# A nanobody against 5-carboxymethyl-2-hydroxymuconate isomerase

The surface this nanobody covers is mostly helical: two stretches of helix and neighbouring loop residues, with small hydrophobic side chains lying among charged ones. It belongs to 5-carboxymethyl-2-hydroxymuconate isomerase from Alphaproteobacteria. Nothing here is measured: all structures and effects on binding are computed.

Target sequence: MPHVIVEYSANLEDTLDVSGLIDDVHRCAIDSKVADIAAIRTRAERRSNARVGDGNPANAFVHVTARLRIGRSEEIRTALAEALLAVIDKRMTRAFEKHPTAITVEIEEIDNITARKNTVRSAAGRAA

Starting nanobody: EVQLVESGGGLVQAGGSLRLSCVASGIIVSKNLLAWYRQPPGNERDWVATIIREYTAYADSVKGRFTVSRDNAKNTLYLQMNSLEPEDTATYYCWDMRNEIWGQGTLVTVSS

This is the structural model for those sequences.
């Protein structure tokens, strides 16, 4: 169950390697050992309708939400958030040249009462 | 059994440098998220720096002055501390995220 969700403003698409960013974010989540590799789902969403700061069209954002089940310590949540922020920052060199860009990470907790999954096959669930 | 053992602390004058070491056993430092924390006297433990793979992150108060690194052959994590200030006085701990294991700490005292 970690859902790692990348959102970015559309004005970044010519300067940000989104596929590479998704790969790096996903690998960071795997290597953090916060969850089993098979449970990690990483995705990106392009946001064509965005306003950042004072609304200048050049302003951009990248935001990552890591949605985890409740129960990780503050140290785990802090370390993961800072690691993910470093991953984003390393990918932003070209984008920063053209865009004032806000980069943010949030760790979002979901309690175990409201989370559900459907495990239909017994062959699933082993990390590669 | 996972163990982390810090060393390298001591008394240093403001503007000086120290390098802290954290020798790990029971984990492989190159394959885990590791961090440095510090606890100033009479205060809570504060995050200092994180390393995972090629990525490093730092608290704003130490950015540009401290560098986290590792030596995979020695299974050791380092914290290079430059331009030390009296506010950096604390017990420094290394921490392994996966096992939530702390070292015993090493005291750094920065005198003015």
């Amino acid at each position: 169950m970690p859902h790692v969700i990348v959102e970015y403003s559309a004005n970044l698409e010519d300067t940000l390697d989104v596929s590479g960013l998704i790969d790096d974010v996903h690998r960071c989540a795997i290597d953090s050992k916060v969850a089993d590799i098979a449970a990690i789902r990483t995705r990106a969403e392009r946001r064509s309708n965005a306003r950042v700061g004072d609304g200048n069209p050049a302003n951009a954002f990248v935001h990552v939400t890591a949605r985890l089940r409740i129960g990780r310590s503050e140290e785990i949540r802090t370390a993961l958030a800072e690691a993910l922020l470093a991953v984003i920052d390393k990918r932003m060199t070209r984008a920063f040249e053209k865009h004032p860009t806000a980069i943010t990470v949030e760790i979002e907790e979901i309690d175990n009462i409201t989370a559900r999954k459907n495990t239909v096959r017994s062959a699933a669930g082993r990390a590669a | 059994e996972v163990q982390l053992v810090e060393s390298g602390g001591g008394l240093v004058q403001a503007g000086g440098s120290l390098r802290l070491s954290c020798v790990a056993s029971g984990i492989i430092v190159s394959k885990n998220l590791l961090a440095w924390y510090r606890q100033p006297p009479g205060n809570e433990r504060d995050w200092v720096a994180t390393i995972i793979r090629e990525y490093t992150a730092y608290a704003d108060s130490v950015k540009g002055r401290f560098t986290v690194s590792r030596d995979n052959a020695k299974n050791t994590l380092y914290l290079q501390m430059n331009s030390l200030e009296p506010e950096d006085t604390a017990t420094y701990y290394c921490w392994d995220m996966r096992n939530e294991i702390w070292g015993q700490g090493t005291l750094v005292t920065v005198s003015s």

Residues are numbered sequentially along each chain, not by an antibody scheme. Each step mutates the working design, the best so far, and is compared with it.

## 1. R53L and Y55P

In the binder's CDR2, R53 forms a salt bridge with target D31 while lying against the like-charged R27, and Y55 rests on target A86, V87 and K90. With both mutated, the design is predicted to bind far worse. No reliable pose emerges. Leucine cannot pair with a charge, and proline removes the aromatic ring and constrains the backbone, so either could be responsible.

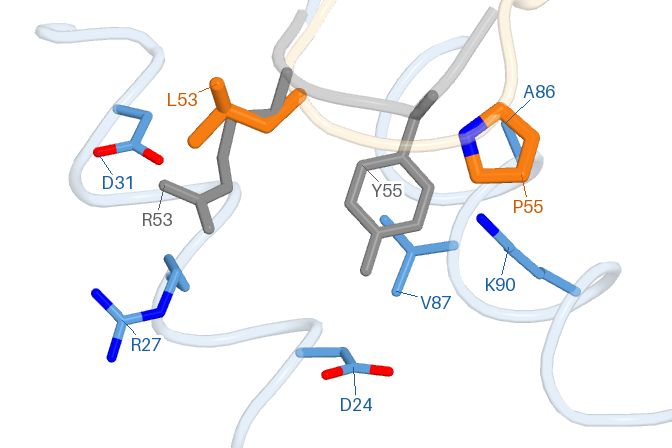
R53L and Y55P overlaid on the earlier pose near target R27, D31, A86, V87 and K90, with old side chains gray, new ones orange and target residues blue. The close-ups each come from a single predicted structure, whose polar contacts are dashed; the discussion ignores those that don't recur across predictions.

## 2. R53N and Y55F

These gentler mutations keep a polar group facing target D31 and a ring facing A86, V87 and K90. Predicted affinity decreases sharply, and the binder's placement is uncertain. The arginine's charge and the tyrosine's hydroxyl go together, so their effects cannot be separated.

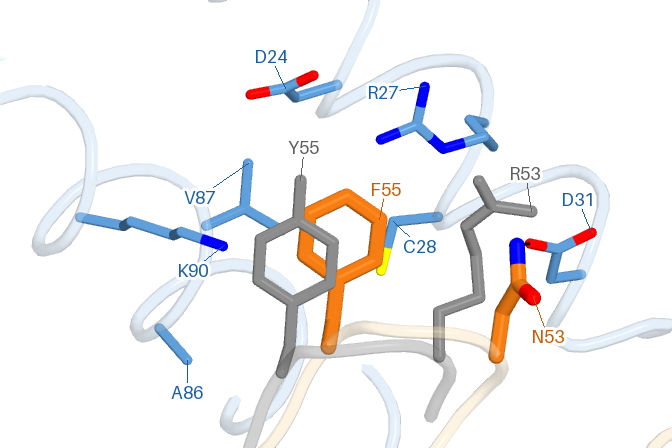
R53N and Y55F with target R27, D31, A86, V87 and K90.

## 3. W95G and R98Y

In CDR3, W95 lies across target E75, I76 and A79, and R98 leans on target K33. The double mutant ranks far lower, without a dependable pose. Glycine in place of tryptophan plausibly empties a large part of the interface, though the tyrosine may contribute too.

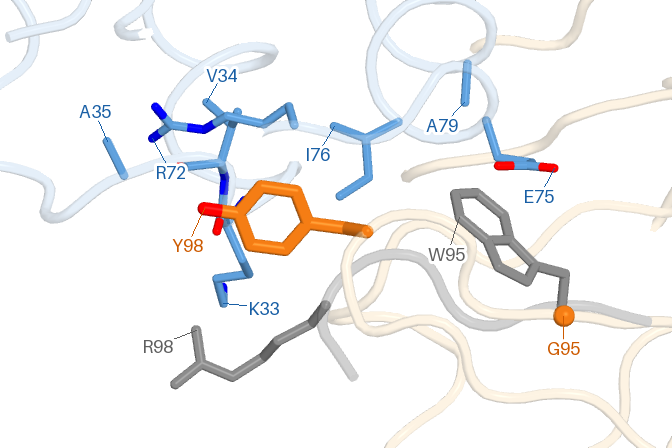
W95G and R98Y overlaid on the earlier pose, with target K33, E75, I76 and A79.

## 4. R53L

Now only R53, the salt-bridge partner of target D31, changes. Predicted binding is greatly reduced, and the model cannot place the binder with confidence. Leucine alone is enough for a large loss, probably because it offers no polar partner to target R27 or D31.

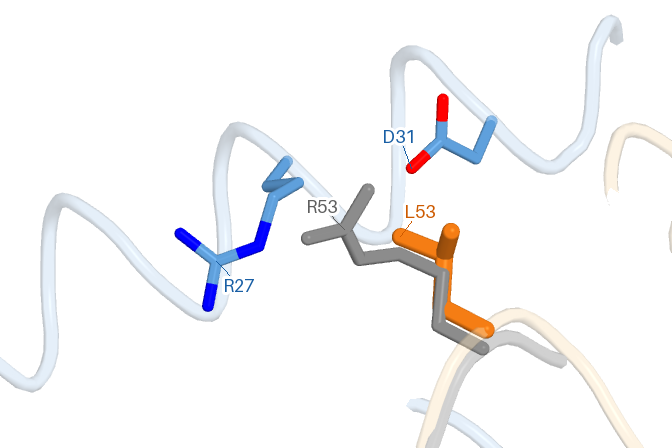
R53L with target R27 and D31.

## 5. T50L

T50 in CDR2 only grazes target A79. With leucine there, the nanobody is predicted to bind far better. L50 sits against target A79 and A83, and binder M97 gains contact with target S32. Alanines leave room on a helix face, and the longer, nonpolar side chain probably fills it. T50L enters the working design.

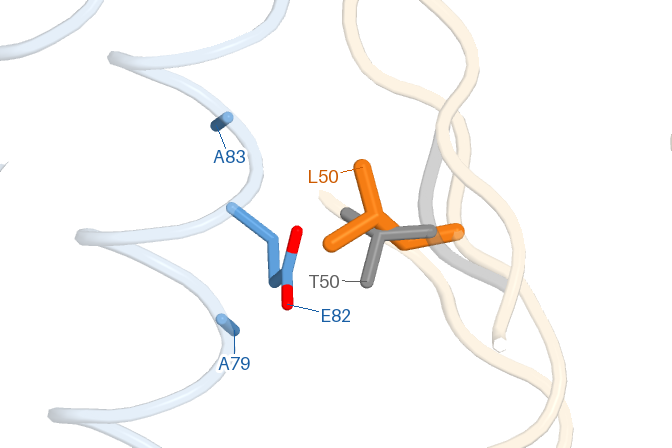
T50L with target A79, E82 and A83.

## 6. Y55L and W95H

Both aromatics shrink: Y55, over target A86, V87 and K90, and W95, over E75, I76 and A79. This variant ranks much lower and has no trustworthy pose. Less coverage of the helix is a likely cause, but the loss cannot be assigned to either mutation.

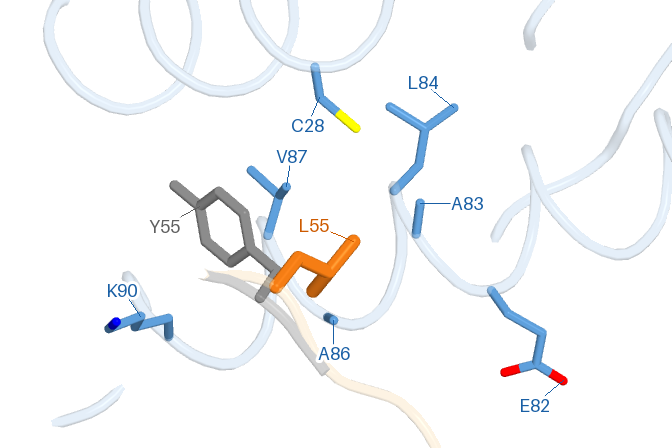
Y55L overlaid on the earlier pose, with target A83, A86, V87 and K90.

## 7. K31Q

Binder K31 in CDR1 just brushes target D31 and K33. Predicted binding is essentially unchanged with glutamine. Q31 makes no lasting contact, which suggests that the lysine side chain adds little. The working design keeps K31.

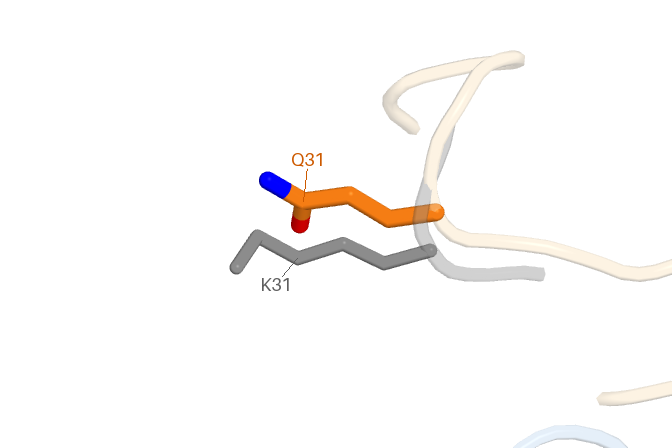
K31Q, with no target residue close enough to draw.

## 8. Y55Q

Glutamine replaces the ring that covers target A86, V87 and K90. Predicted affinity decreases. Q55 holds only V87, and binder M97 loses target S32 and V34. A flexible amide seems a poor substitute for a broad ring on this largely nonpolar patch, and Y55 stays.

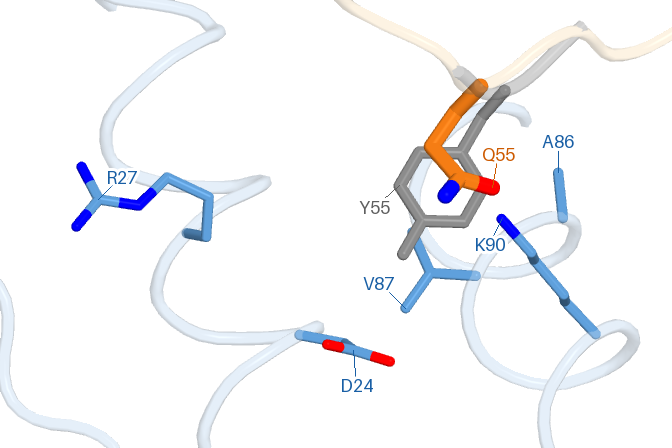
Y55Q with target A86, V87 and K90.

## 9. R53D

This mutation reverses the charge on R53, which pairs with target D31 but crowds target R27. The design ranks higher. D53 forms a salt bridge with R27 and still touches D31, now its like-charged neighbour. Either charge meets both attraction and repulsion here, so relieving the arginine pair may be what helps. R53D is carried forward.

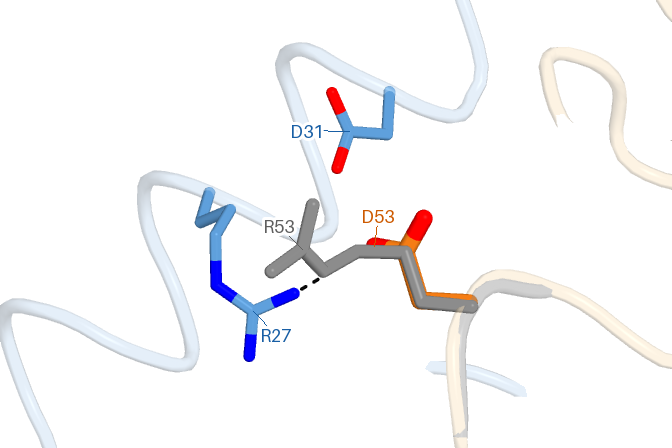
R53D with target R27 and D31.

## 10. D53N

D53, bridged to target R27 and close to D31, becomes its neutral amide. The variant ranks about level. N53 gives up the salt bridge and hydrogen-bonds to D31. Together with the leucine result, this suggests that polarity matters more than negative charge. Asparagine is tolerated here, unlike in step 2, where it came with Y55F and without L50. D53 remains.

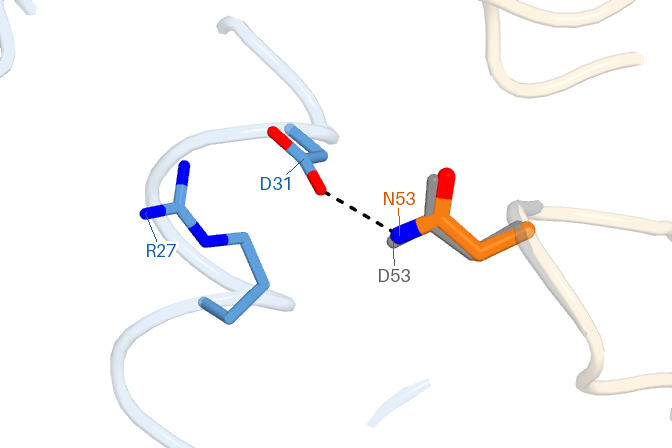
D53N with target R27 and D31.

## 11. N32H

Binder N32 in CDR1 has no persistent target contact. Histidine leaves predicted affinity about where it was. H32 also stays clear of the target, and a backbone hydrogen bond from binder K31 to target K33 is lost without evident cost. The mutation is not adopted at this step.

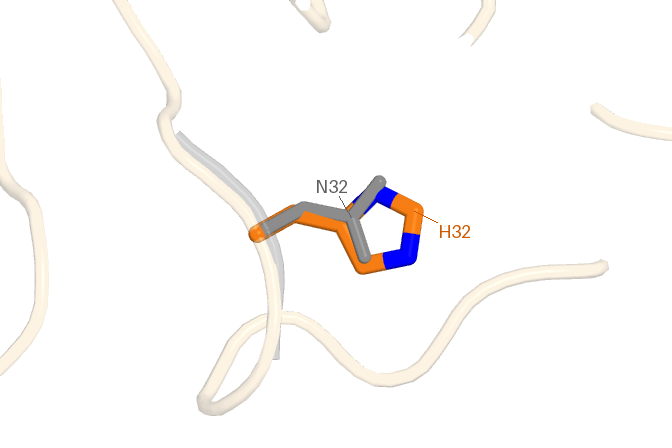
N32H, with no target residue near enough to show.

## 12. Y55Q and W95M

Y55 now hydrogen-bonds to target R27 as well as covering A86, V87 and K90, while W95 spans E75, I76 and A79. Mutating both gives a design predicted to bind far worse.

Q55 hardly reaches V87 and K90, and M95 keeps E75 and I76 but misses A79. Binder Y37, W47 and L50 gain contacts, while L33, D53 and A57 lose some, suggesting a shifted fit. Y55Q was already costly alone, and methionine may add to that, but it is not isolated.

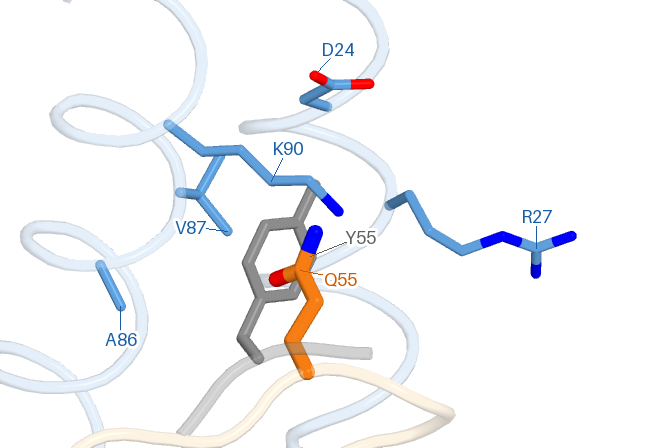
Y55Q with target R27, A86, V87 and K90.

## 13. N32H and R98A

Binder N32 is out of steady contact, and R98 rests against target K33. With the two mutations, predicted binding is improved. H32 lightly touches K33, A98 still packs against it, and binder W47 picks up target T78.

Since N32H alone made no clear difference, R98A is the likelier source, perhaps by removing a positive charge beside the lysine. A joint effect remains possible. Both mutations join the working design.

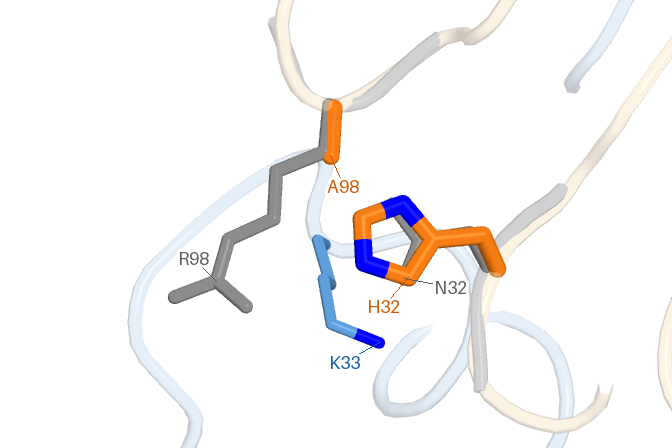
N32H and R98A with target K33.

## 14. L50F

An aromatic ring replaces the leucine seated on target A79 and A83. Predicted affinity decreases steeply, and no convincing pose is found. The space that suits leucine better than threonine is probably too tight for a rigid ring.

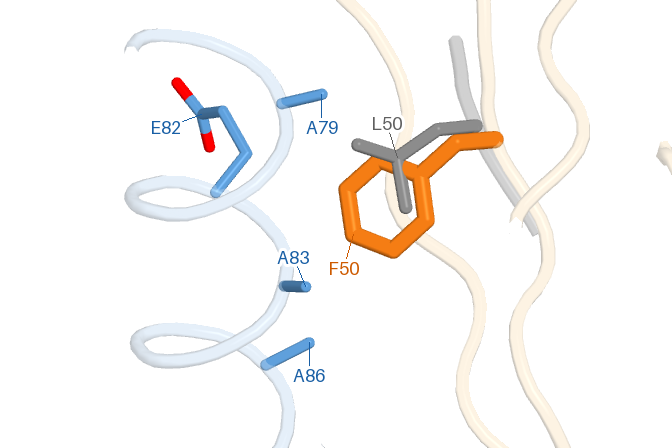
L50F with target A79, E82, A83 and A86.

## 15. L33T

Binder L33 in CDR1 packs against target A79. The threonine variant ranks far lower. T33 leaves A79 and only skims target D31. Binder I52 trades target S32 for A83, M97 reaches A79 and L80, and both the K31 backbone hydrogen bond and the W47 contact with T78 disappear. The shorter, polar side chain seems to leave a gap that rearrangement compensates poorly.

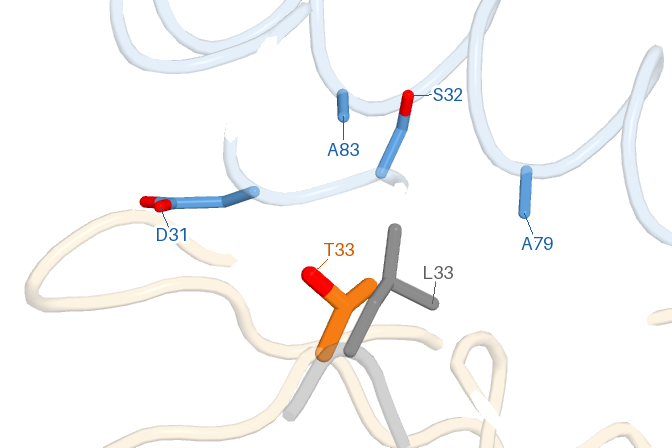
L33T with target D31, S32, A79 and A83.

## 16. L33Y

The same leucine on target A79 is exchanged for a larger residue. The result is predicted to bind much worse, with no well-defined pose. Tyrosine is probably too bulky. With threonine also disfavored, this position appears to need a nonpolar side chain of about leucine's size.

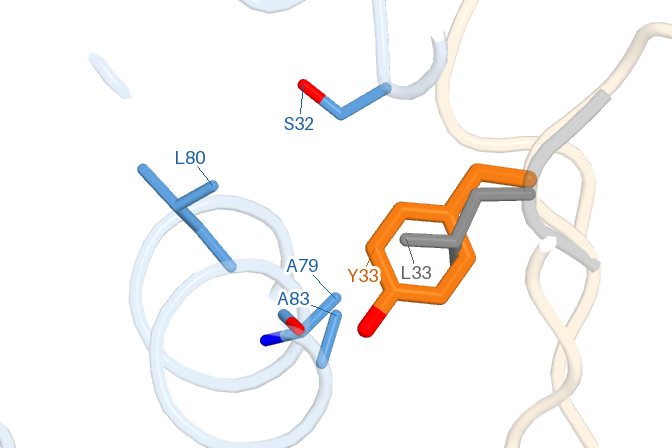
L33Y overlaid on the earlier pose, with target S32, A79, L80 and A83.

## What this target wants from a binder

The best design comes from step 13 and carries N32H, T50L, R53D and R98A. It ranks far higher than the starting nanobody, and its interface is modelled with confidence.

Final sequence: EVQLVESGGGLVQAGGSLRLSCVASGIIVSKHLLAWYRQPPGNERDWVALIIDEYTAYADSVKGRFTVSRDNAKNTLYLQMNSLEPEDTATYYCWDMANEIWGQGTLVTVSS

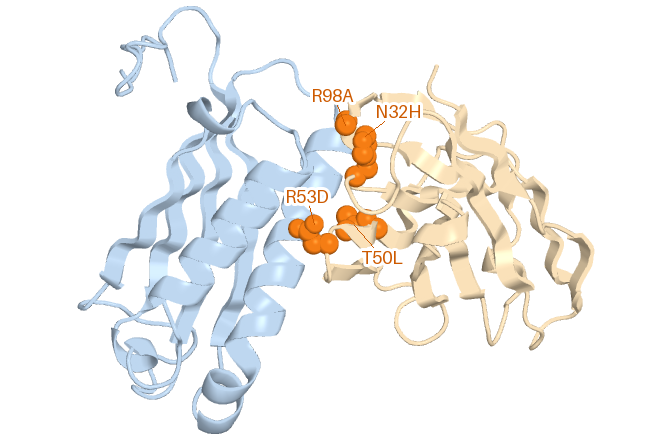
The final complex, with the target pale blue, the binder pale orange and side chains that differ from the start as orange spheres.

The predictions favor closely fitted hydrophobic packing around target A79 and A83, with leucine at binder positions 33 and 50. Both threonine and the aromatic tried at each position fare much worse. Further along the helix, they favor Y55 over target A86, V87 and K90. W95 over E75, I76 and A79 also looks worth keeping, although it is only ever mutated alongside another residue.

Near target R27 and D31, the predictions favor a short polar side chain at binder 53, aspartate or asparagine, and disfavor leucine. Binder E54 adds a salt bridge to R27 in the final model. Beside target K33, alanine at binder 98 appears preferable to arginine, while single mutations at binder 31 and 32 change little.

The remaining contacts are never tested by mutation. Framework Y37, W47 and W102 cover target E75, T78 and E82, with binder A57 also on E82. Binder I52 and M97 lie on the stretch from target D31 to V34, and binder E100 hydrogen-bonds to target S73.

On these predictions, a design should avoid overfilling or underfilling the alanine patch, stripping the aromatics from the helix, and placing a nonpolar side chain between target R27 and D31.